An arginine gave this site its character: a fixed positive charge on a helical surface made up largely of greasy side chains, within reach of a phenylalanine on one side and a lysine on the other. The target was an MI domain-containing protein from the flowering plants (Mesangiospermae), possibly a single domain of a longer chain.

Target sequence: MNGKMAGIMFESVLSSLEDAVNDAPKAPEFLGRIFAKVVMEDMAPLRDIGRLLCEGGEEPGCLRESGLAADVLGNIFETIKLERGDTVLDEIRASSNLPLQDFRPLHPIKSKLDAFF

The binder was an antibody Fv, a heavy and a light variable domain, with each chain numbered sequentially from its first residue.

Starting binder, heavy and light chains: VH: QVQLVQSGAEVKKPGSSVKVSCKASGGSFIVIHSSWVRQAPGQGLEWMGWILDIEGKTNYAQKFQGRVIITADESSNTAYMELNSLKSEDTAVYYCAKLVFVKSTTSGNSFLEAPPIWGQGTMVTVSS VL: DIVLTQTPLSLPVSLGDQASISCRSSQSLLDSKGHSDLHWYLQKPGQSPKLLIYKASFRASGVPDRFSGSGSGTDFTLKISRVEAEDLGVYFCSQDKLLLKETFGAGTKLELK

A model of the two together, with the target as the first chain:
Amino acid sequence: MNGKMAGIMFESVLSSLEDAVNDAPKAPEFLGRIFAKVVMEDMAPLRDIGRLLCEGGEEPGCLRESGLAADVLGNIFETIKLERGDTVLDEIRASSNLPLQDFRPLHPIKSKLDAFF
Amino acid sequence: QVQLVQSGAEVKKPGSSVKVSCKASGGSFIVIHSSWVRQAPGQGLEWMGWILDIEGKTNYAQKFQGRVIITADESSNTAYMELNSLKSEDTAVYYCAKLVFVKSTTSGNSFLEAPPIWGQGTMVTVSS
Amino acid sequence: DIVLTQTPLSLPVSLGDQASISCRSSQSLLDSKGHSDLHWYLQKPGQSPKLLIYKASFRASGVPDRFSGSGSGTDFTLKISRVEAEDLGVYFCSQDKLLLKETFGAGTKLELK
Repeated sequence: MNGKMAGIMFESVLSSLEDAVNDAPKAPEFLGRIFAKVVMEDMAPLRDIGRLLCEGGEEPGCLRESGLAADVLGNIFETIKLERGDTVLDEIRASSNLPLQDFRPLHPIKSKLDAFF
Repeated sequence: QVQLVQSGAEVKKPGSSVKVSCKASGGSFIVIHSSWVRQAPGQGLEWMGWILDIEGKTNYAQKFQGRVIITADESSNTAYMELNSLKSEDTAVYYCAKLVFVKSTTSGNSFLEAPPIWGQGTMVTVSS
Repeated sequence: DIVLTQTPLSLPVSLGDQASISCRSSQSLLDSKGHSDLHWYLQKPGQSPKLLIYKASFRASGVPDRFSGSGSGTDFTLKISRVEAEDLGVYFCSQDKLLLKETFGAGTKLELK
């Protein structure tokens, strides 16, 4: 019961992000900073957050295709870099096994993730 | 298990201010969101505003805009609600509610576990 | 702003009755995935509100299966299949959307006849 409710809320937040950006354009920055805190406090692995971003949206993959997944992930990296430095970020990225190419949208769209390729 | 404890009851004069605190404790968690809701005697719930504790971003109900200030001290897991220019109609119980992220201890649950947690309420009485 | 209208405001019942409480939103609460950002709370006398149902139809942890939520968009219903004494109190619907304002309905008092 508890795990089912928590999982639904997390997926529900991501399924609403495309709509939320219309009213709150900085939503990717806010989510990125929150997720970075979750990762830096070792409350969930970056791999799990990255998988949800890559598969998320109104339909599976919509956040990836729109570039919002890349924006959120880029904000996660930028936040970890600013707060804990490049060495910590590199360790977190290495342990995550996230293939950054899977976060590229189908068409060239500038995102916060660009700085981390 | 995470619990919220609010500061004690207060009696205030019209025109003064009140600042209510709400501290989360109990285990390992991150506070994501803190909301303030009040309930006048015999009345329903009235949302006042929220803060994203990590970000510091706030959103206030229009009725309280200009009178309410919500802040958070992330390091102490404490949120504050300050209501200024008090009137007798501000007599109410003031609740905080927090969305927290806790590390899962079950194998099938790696996502955010964040049922809303409510404080015990703080009675604020404004006597004319 | 979104307004939530609950009916009835008072619902007298006998123990064992089925109870039904309505909440209507002035605007659609539907997101693009077909979920509705509407939640139900129970407040017992002298207590803080407790979450019963989230996203219109999902039961919170520890909530008995005699509670069910239904509806989508603007019209929502909370049902109690068999009222027990512990179910008495005031039921509130609420809405929240990411980064937007929150709203509560006026409440429905479930009380013995």

The arginine was target Arg33. In the starting model, heavy Glu55 formed a salt bridge with it and also rested on target Phe30. Nearby, heavy Ile30 covered target Lys37, Val38, Glu41 and Met43, while the third heavy loop reached target Ala6, Met9, Phe10 and Val38. The light chain approached target Met5, Ile8, Ser12, Val13 and Ala24. All structures and outcomes reported here were computed with a structure prediction model, not measured, and may not reflect real binding.

The first variant carried heavy Ile30Tyr, in the first heavy loop. With this mutation made, the binder was predicted to bind the target worse than the baseline, here the starting design. Ile30 had touched target Lys37, Val38, Glu41 and Met43; Tyr30 kept only Lys37, to which it added a hydrogen bond. The modelled pose shifted, and heavy Lys103 lost its salt bridge with target Asp42. The single polar contact probably did not repay the greasy contact given up. The baseline was unchanged.

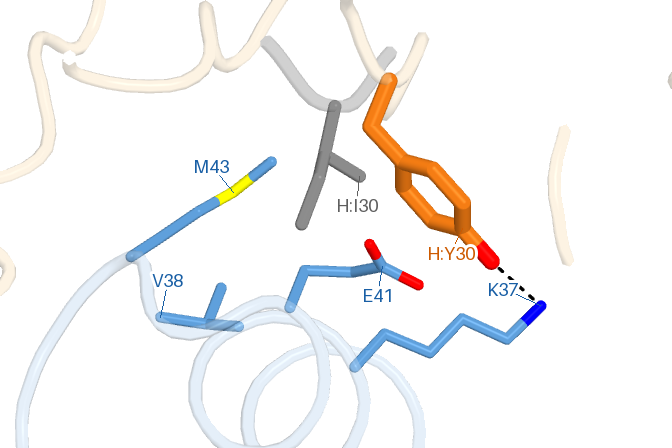
Close-up of heavy Ile30Tyr, with the old side chain in gray, the new one in orange and target Lys37, Val38, Glu41 and Met43 in blue. These views use one predicted model apiece and draw its polar contacts as dashes; some don't hold up in repeat predictions, and the text doesn't count them.

The next variant combined heavy Phe29Ser + Leu99Gln. Relative to the baseline, the pair made the binder a poorer predicted binder of the target. Position 29 had only grazed target Met43, and still did so as serine. Leu99, in the third heavy loop, had rested on target Met9, and Gln99 stayed in contact with it. Elsewhere, heavy Leu112 lost target Phe10 and light Leu99 lost target Ala27. Glutamine's polar side chain was probably a weaker partner for methionine, but the two mutations could not be separated. The baseline stood.

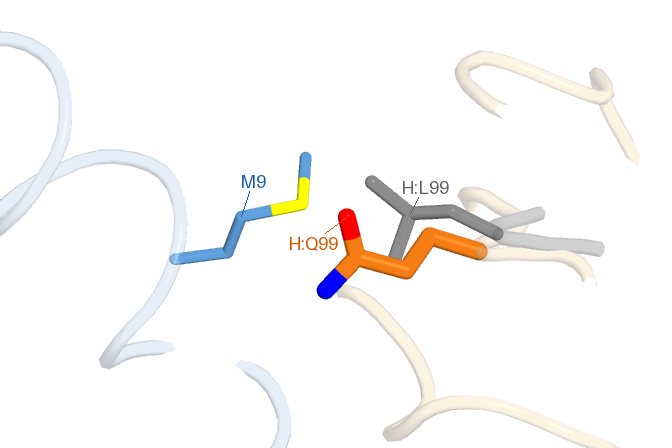
Close-up of heavy Leu99Gln beside target Met9.

Two light-chain mutations came together in the following variant, Phe58Met + Leu98Phe. Introduced into this binder, they were predicted to be an improvement for binding. Met58, in the second light loop, kept Phe58's contact with target Ile8. Phe98, in the third, kept Leu98's contact with target Val13 and added target Leu31. Heavy Phe111 also gained target Ala44, Asp48 and Ile49, although heavy Leu112 lost Phe10 and light Tyr54 lost Ile8. The larger aromatic ring at position 98 may have helped by covering more of the greasy surface, though the credit could not be divided between the two. Both mutations were carried into the new baseline.

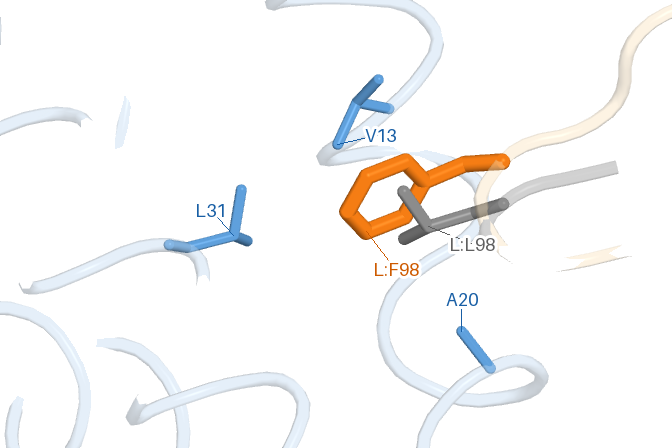
Close-up of light Leu98Phe, with target Val13, Ala20 and Leu31.

The variant after that carried heavy Glu55Asn + Asn109Val. With these mutations made, the binder was predicted to bind the target far worse than the baseline. Glu55, in the second heavy loop, had rested on target Phe30 and Arg33 and formed the salt bridge with Arg33; Asn109, in the third, had made no steady contact. The model placed neither new residue reliably against the target, so no new contacts could be described. Asparagine has no charge with which to answer Arg33, a plausible contribution to the loss, but the change at 109 was not tested apart. Neither mutation was kept.

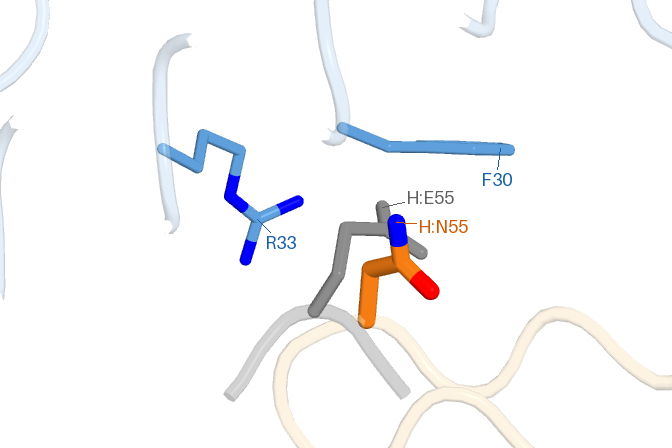
Close-up of heavy Glu55Asn, with target Phe30 and Arg33.

Heavy Phe101Leu, in the third heavy loop, was tested alone. Relative to the baseline, it made the binder a far better predicted binder of the target. Phe101 had touched target Phe10, Val38 and Met43, whereas Leu101 kept only Phe10. The gain lay elsewhere, in a shifted pose: heavy Ile54 now rested on target Phe30 and Arg33, and its backbone formed a hydrogen bond to Arg33. In exchange, heavy Glu55 lost its salt bridge with Arg33, and heavy Lys57 lost Phe30. The smaller leucine may have given the loop room to settle differently. Leu101 joined the baseline.

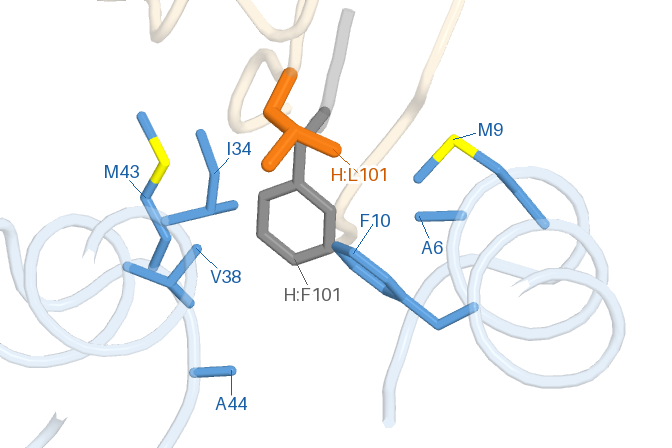
Close-up of heavy Phe101Leu among target Ala6, Met9, Phe10, Ile34, Val38, Met43 and Ala44.

Heavy Pro116Ser + light Tyr54Gln formed the next variant. Introduced into this binder, the pair was predicted to be a neutral change for binding. Pro116, late in the third heavy loop, had only brushed target Met5, and Ser116 made no steady contact. Light Tyr54, a framework residue, had rested on Met5, and so did Gln54. Light Met58 gained Met5, while heavy Leu112 lost a backbone hydrogen bond with target Asn2. The preserved contact with Met5 was consistent with so small an effect. The baseline was left as it was.

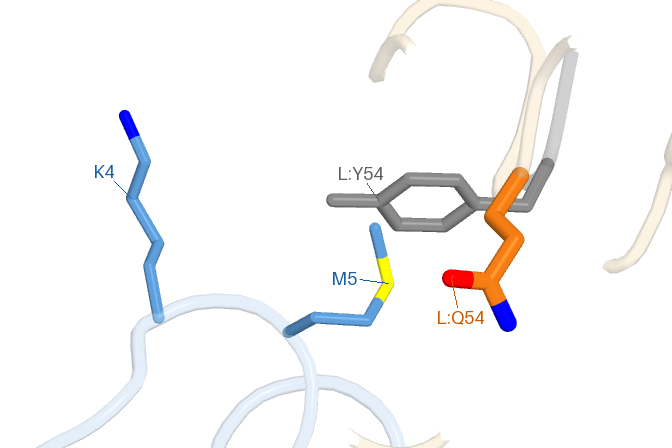
Close-up of light Tyr54Gln, with target Lys4 and Met5.

Heavy Ala114Ser followed, again in the third heavy loop. With this mutation made, the binder was predicted to bind the target far worse than the baseline. Ala114 had lain against target Ala6 and Met9; Ser114 held no steady contact. The pose shifted, heavy Ile54 lost Phe30 and Arg33, and heavy Glu55, though it regained contact with Arg33, came close to the like charge of target Glu29. Serine is nearly as small as alanine, so its polarity in greasy surroundings was the likelier fault. Ala114 was retained.

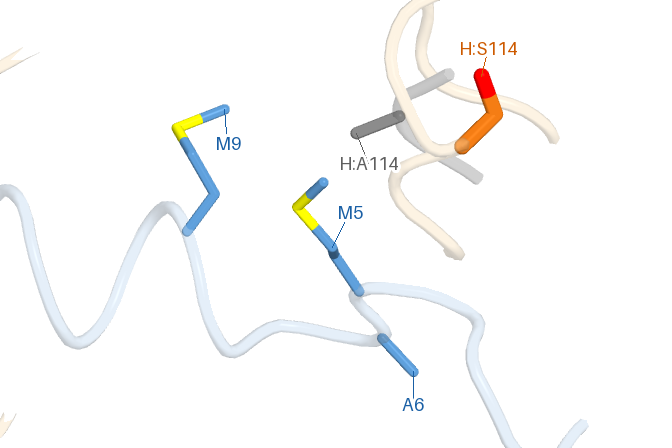
Close-up of heavy Ala114Ser, with target Met5, Ala6 and Met9.

Another variant returned to heavy position 99, with Leu99Gly as its only mutation. Relative to the baseline, it made the binder a far poorer predicted binder of the target. Leu99 had rested on target Met9, and Gly99 made no steady contact. As the pose shifted, heavy Ile54 again lost Phe30 and Arg33, including its backbone hydrogen bond. Glycine has no side chain with which to cover the methionine, which probably accounted for part of the loss. Leu99 stayed in the baseline.

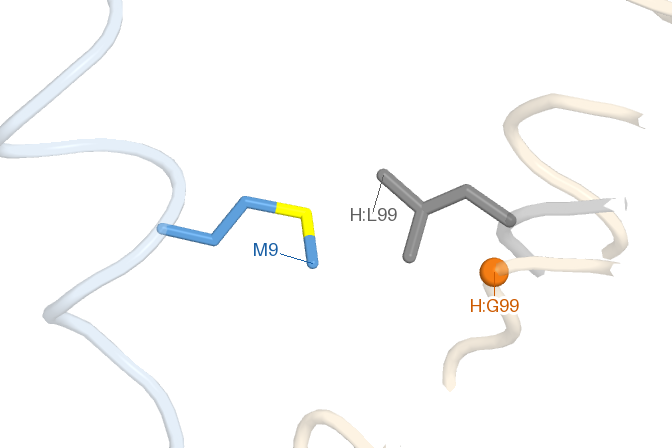
Close-up of heavy Leu99Gly beside target Met9.

In the second heavy loop, Leu52Tyr + Ile54Tyr were introduced together. Introduced into this binder, they were predicted to be a severe setback for binding. Tyr52 kept Leu52's contact with target Phe30. Ile54 had touched target Phe30, Arg33 and Ile34, with a backbone hydrogen bond to Arg33; Tyr54 kept contact with Arg33 and added Lys37, but lost the rest. Tyrosine's extra bulk may have been hard to accommodate at one or both positions, although the pair left the blame undivided. The baseline did not move.

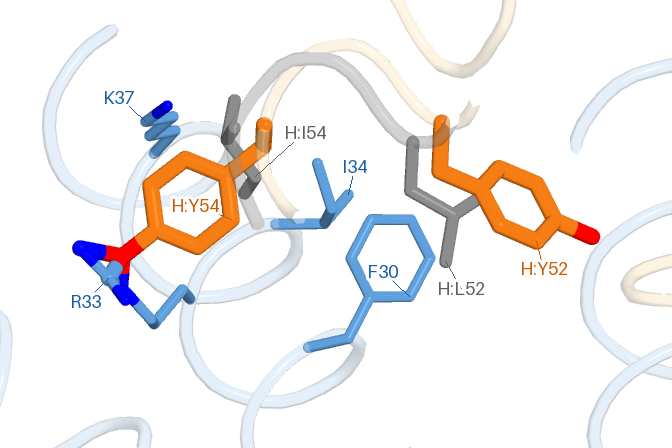
Close-up of heavy Leu52Tyr and Ile54Tyr, with target Phe30, Arg33, Ile34 and Lys37.

Light Lys55Arg, in the second light loop, was the next single mutation. With it made, the binder was predicted to bind the target worse than the baseline. Lys55 had rested on target Ile8 and formed a hydrogen bond to target Ser12; Arg55 kept Ile8 but lost the bond. Across the interface, heavy Ile54 lost Phe30 and heavy Lys57 lost target Ala24. Both side chains are positively charged, so charge alone was evidently not enough; arginine's different size and shape may have mattered. Lys55 was kept.

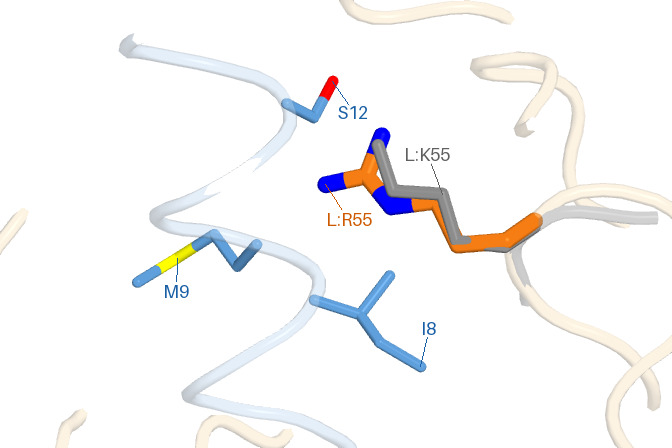
Close-up of light Lys55Arg, with target Ile8, Met9 and Ser12.

Heavy Leu52Lys + Leu101Asp were then tried together. Relative to the baseline, the pair made the binder a far poorer predicted binder of the target. Leu52 had rested on target Phe30 and Leu101 on target Phe10. With lysine and aspartate in their places, the model gave no dependable placement from which to read new contacts. Charged groups set against phenylalanines were a likely cause, but the share of each was unknown. Both leucines remained.

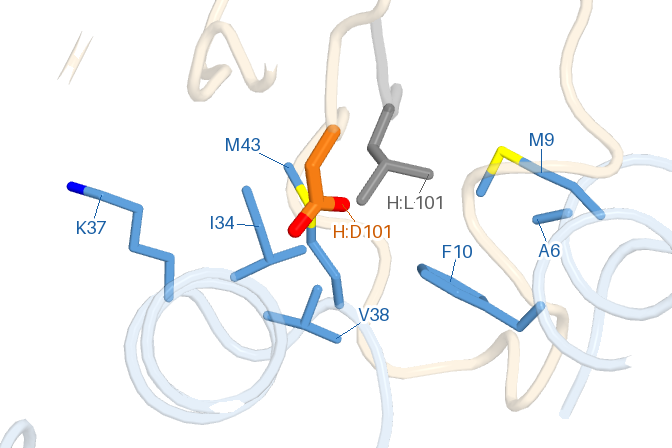
Heavy Leu101Asp laid onto the earlier design's pose, with target Ala6, Met9, Phe10, Ile34, Lys37, Val38 and Met43.

Heavy Pro116Leu took up position 116 a second time, now alone. Introduced into this binder, it was predicted to be a setback for binding. Pro116 had scarcely met target Met5, and Leu116 made no steady contact. Farther off, heavy Ile54 lost Phe30 and its backbone hydrogen bond to Arg33, while heavy Glu55 regained its salt bridge with Arg33. The local contacts did not explain the result. Pro116 was retained.

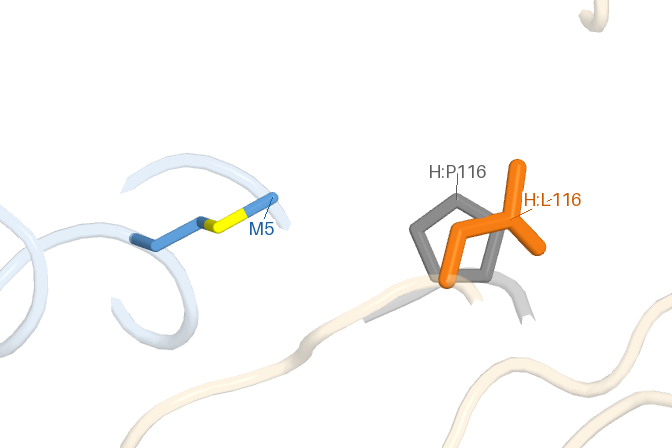
Close-up of heavy Pro116Leu beside target Met5.

On the light chain, Phe98Pro altered a residue carried forward earlier. With this mutation made, the binder was predicted to bind the target far worse than the baseline. Phe98 had covered target Val13, Ala20 and Phe30, whereas Pro98 only skimmed target Ser16. Heavy Ile54 also lost Phe30. Proline is smaller and has no aromatic ring, so it probably left this greasy patch uncovered. Phe98 stayed.

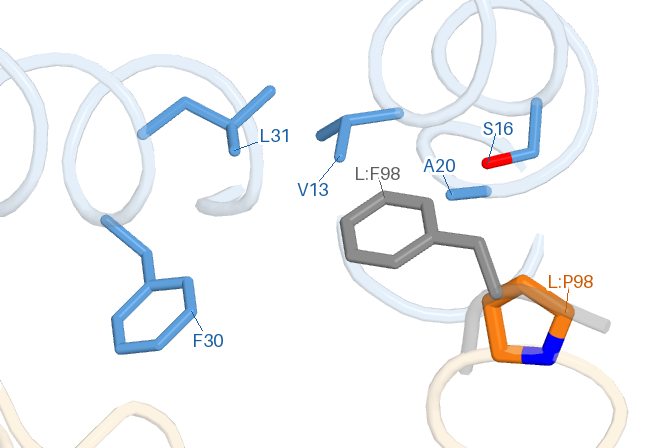
Close-up of light Phe98Pro, with target Val13, Ser16, Ala20, Phe30 and Leu31.

Heavy Ile54Leu + Glu55Leu altered two neighbors in the second heavy loop. Relative to the baseline, they made the binder a far poorer predicted binder of the target. Ile54 had touched Phe30, Arg33 and Ile34 and bonded through its backbone to Arg33; Leu54 touched only Lys37. Glu55 had rested on Phe30, and Leu55 reached Phe30, Arg33 and Ile34. The pose shifted, and heavy Ile30 lost Lys37 and Val38. Leucine at 55 also removed a negative charge near Arg33, which may have contributed, but the two effects could not be separated. The baseline held.

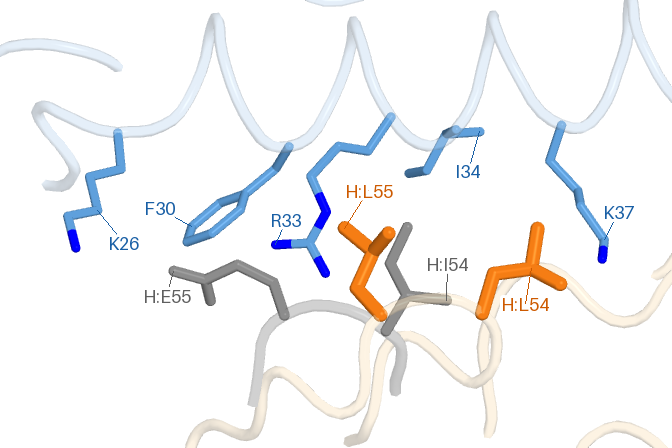
Close-up of heavy Ile54Leu and Glu55Leu, with target Lys26, Phe30, Arg33, Ile34 and Lys37.

The best design overall was therefore the starting binder with light Phe58Met + Leu98Phe and heavy Phe101Leu, predicted to bind far better than the start.

Best design, heavy and light chains: VH: QVQLVQSGAEVKKPGSSVKVSCKASGGSFIVIHSSWVRQAPGQGLEWMGWILDIEGKTNYAQKFQGRVIITADESSNTAYMELNSLKSEDTAVYYCAKLVLVKSTTSGNSFLEAPPIWGQGTMVTVSS VL: DIVLTQTPLSLPVSLGDQASISCRSSQSLLDSKGHSDLHWYLQKPGQSPKLLIYKASMRASGVPDRFSGSGSGTDFTLKISRVEAEDLGVYFCSQDKFLLKETFGAGTKLELK

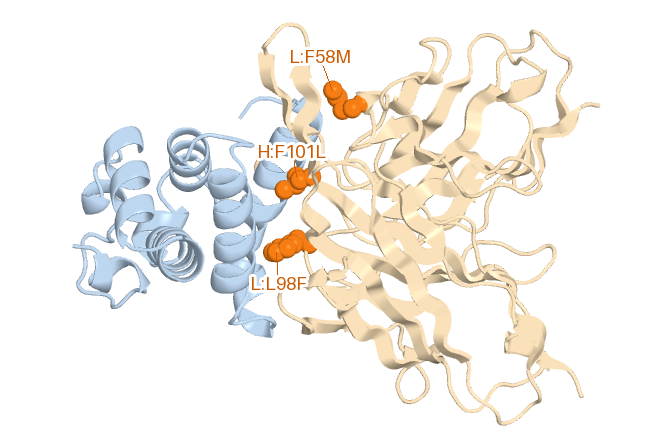
The whole complex, with the target in pale blue, the binder in pale orange and the side chains that differ from the start as orange spheres.

Taken together, the predictions favored a binder that met this target with well-fitted greasy side chains. In the third heavy loop, they favored leucine at 99 against target Met9, where glycine was far worse and glutamine, tested with a second mutation, was also worse. They favored leucine over phenylalanine at 101 against Phe10, and a small, nonpolar alanine at 114 against Ala6 and Met9. Isoleucine was preferred to tyrosine at heavy 30. On the light chain, an aromatic phenylalanine at 98 suited the patch around Val13, Ala20 and Phe30, and lysine at 55 was preferred to arginine beside Ile8 and Ser12.

Around Arg33 the advice was less certain. Heavy Leu52, Ile54 and Glu55 were best left alone, but every mutation there was tested alongside another. Glu55 appeared worth keeping even though its salt bridge with Arg33 was absent from the best model. At the edge of the site, light Tyr54Gln and heavy Pro116Ser were tolerated together, yet leucine at 116 was not favored. What the predictions advised against was polarity, charge or lost side-chain cover where the binder met the target's greasy surface, and judging a mutation by its local contacts alone, since several losses coincided with changes at heavy Ile54, far from the mutated residue.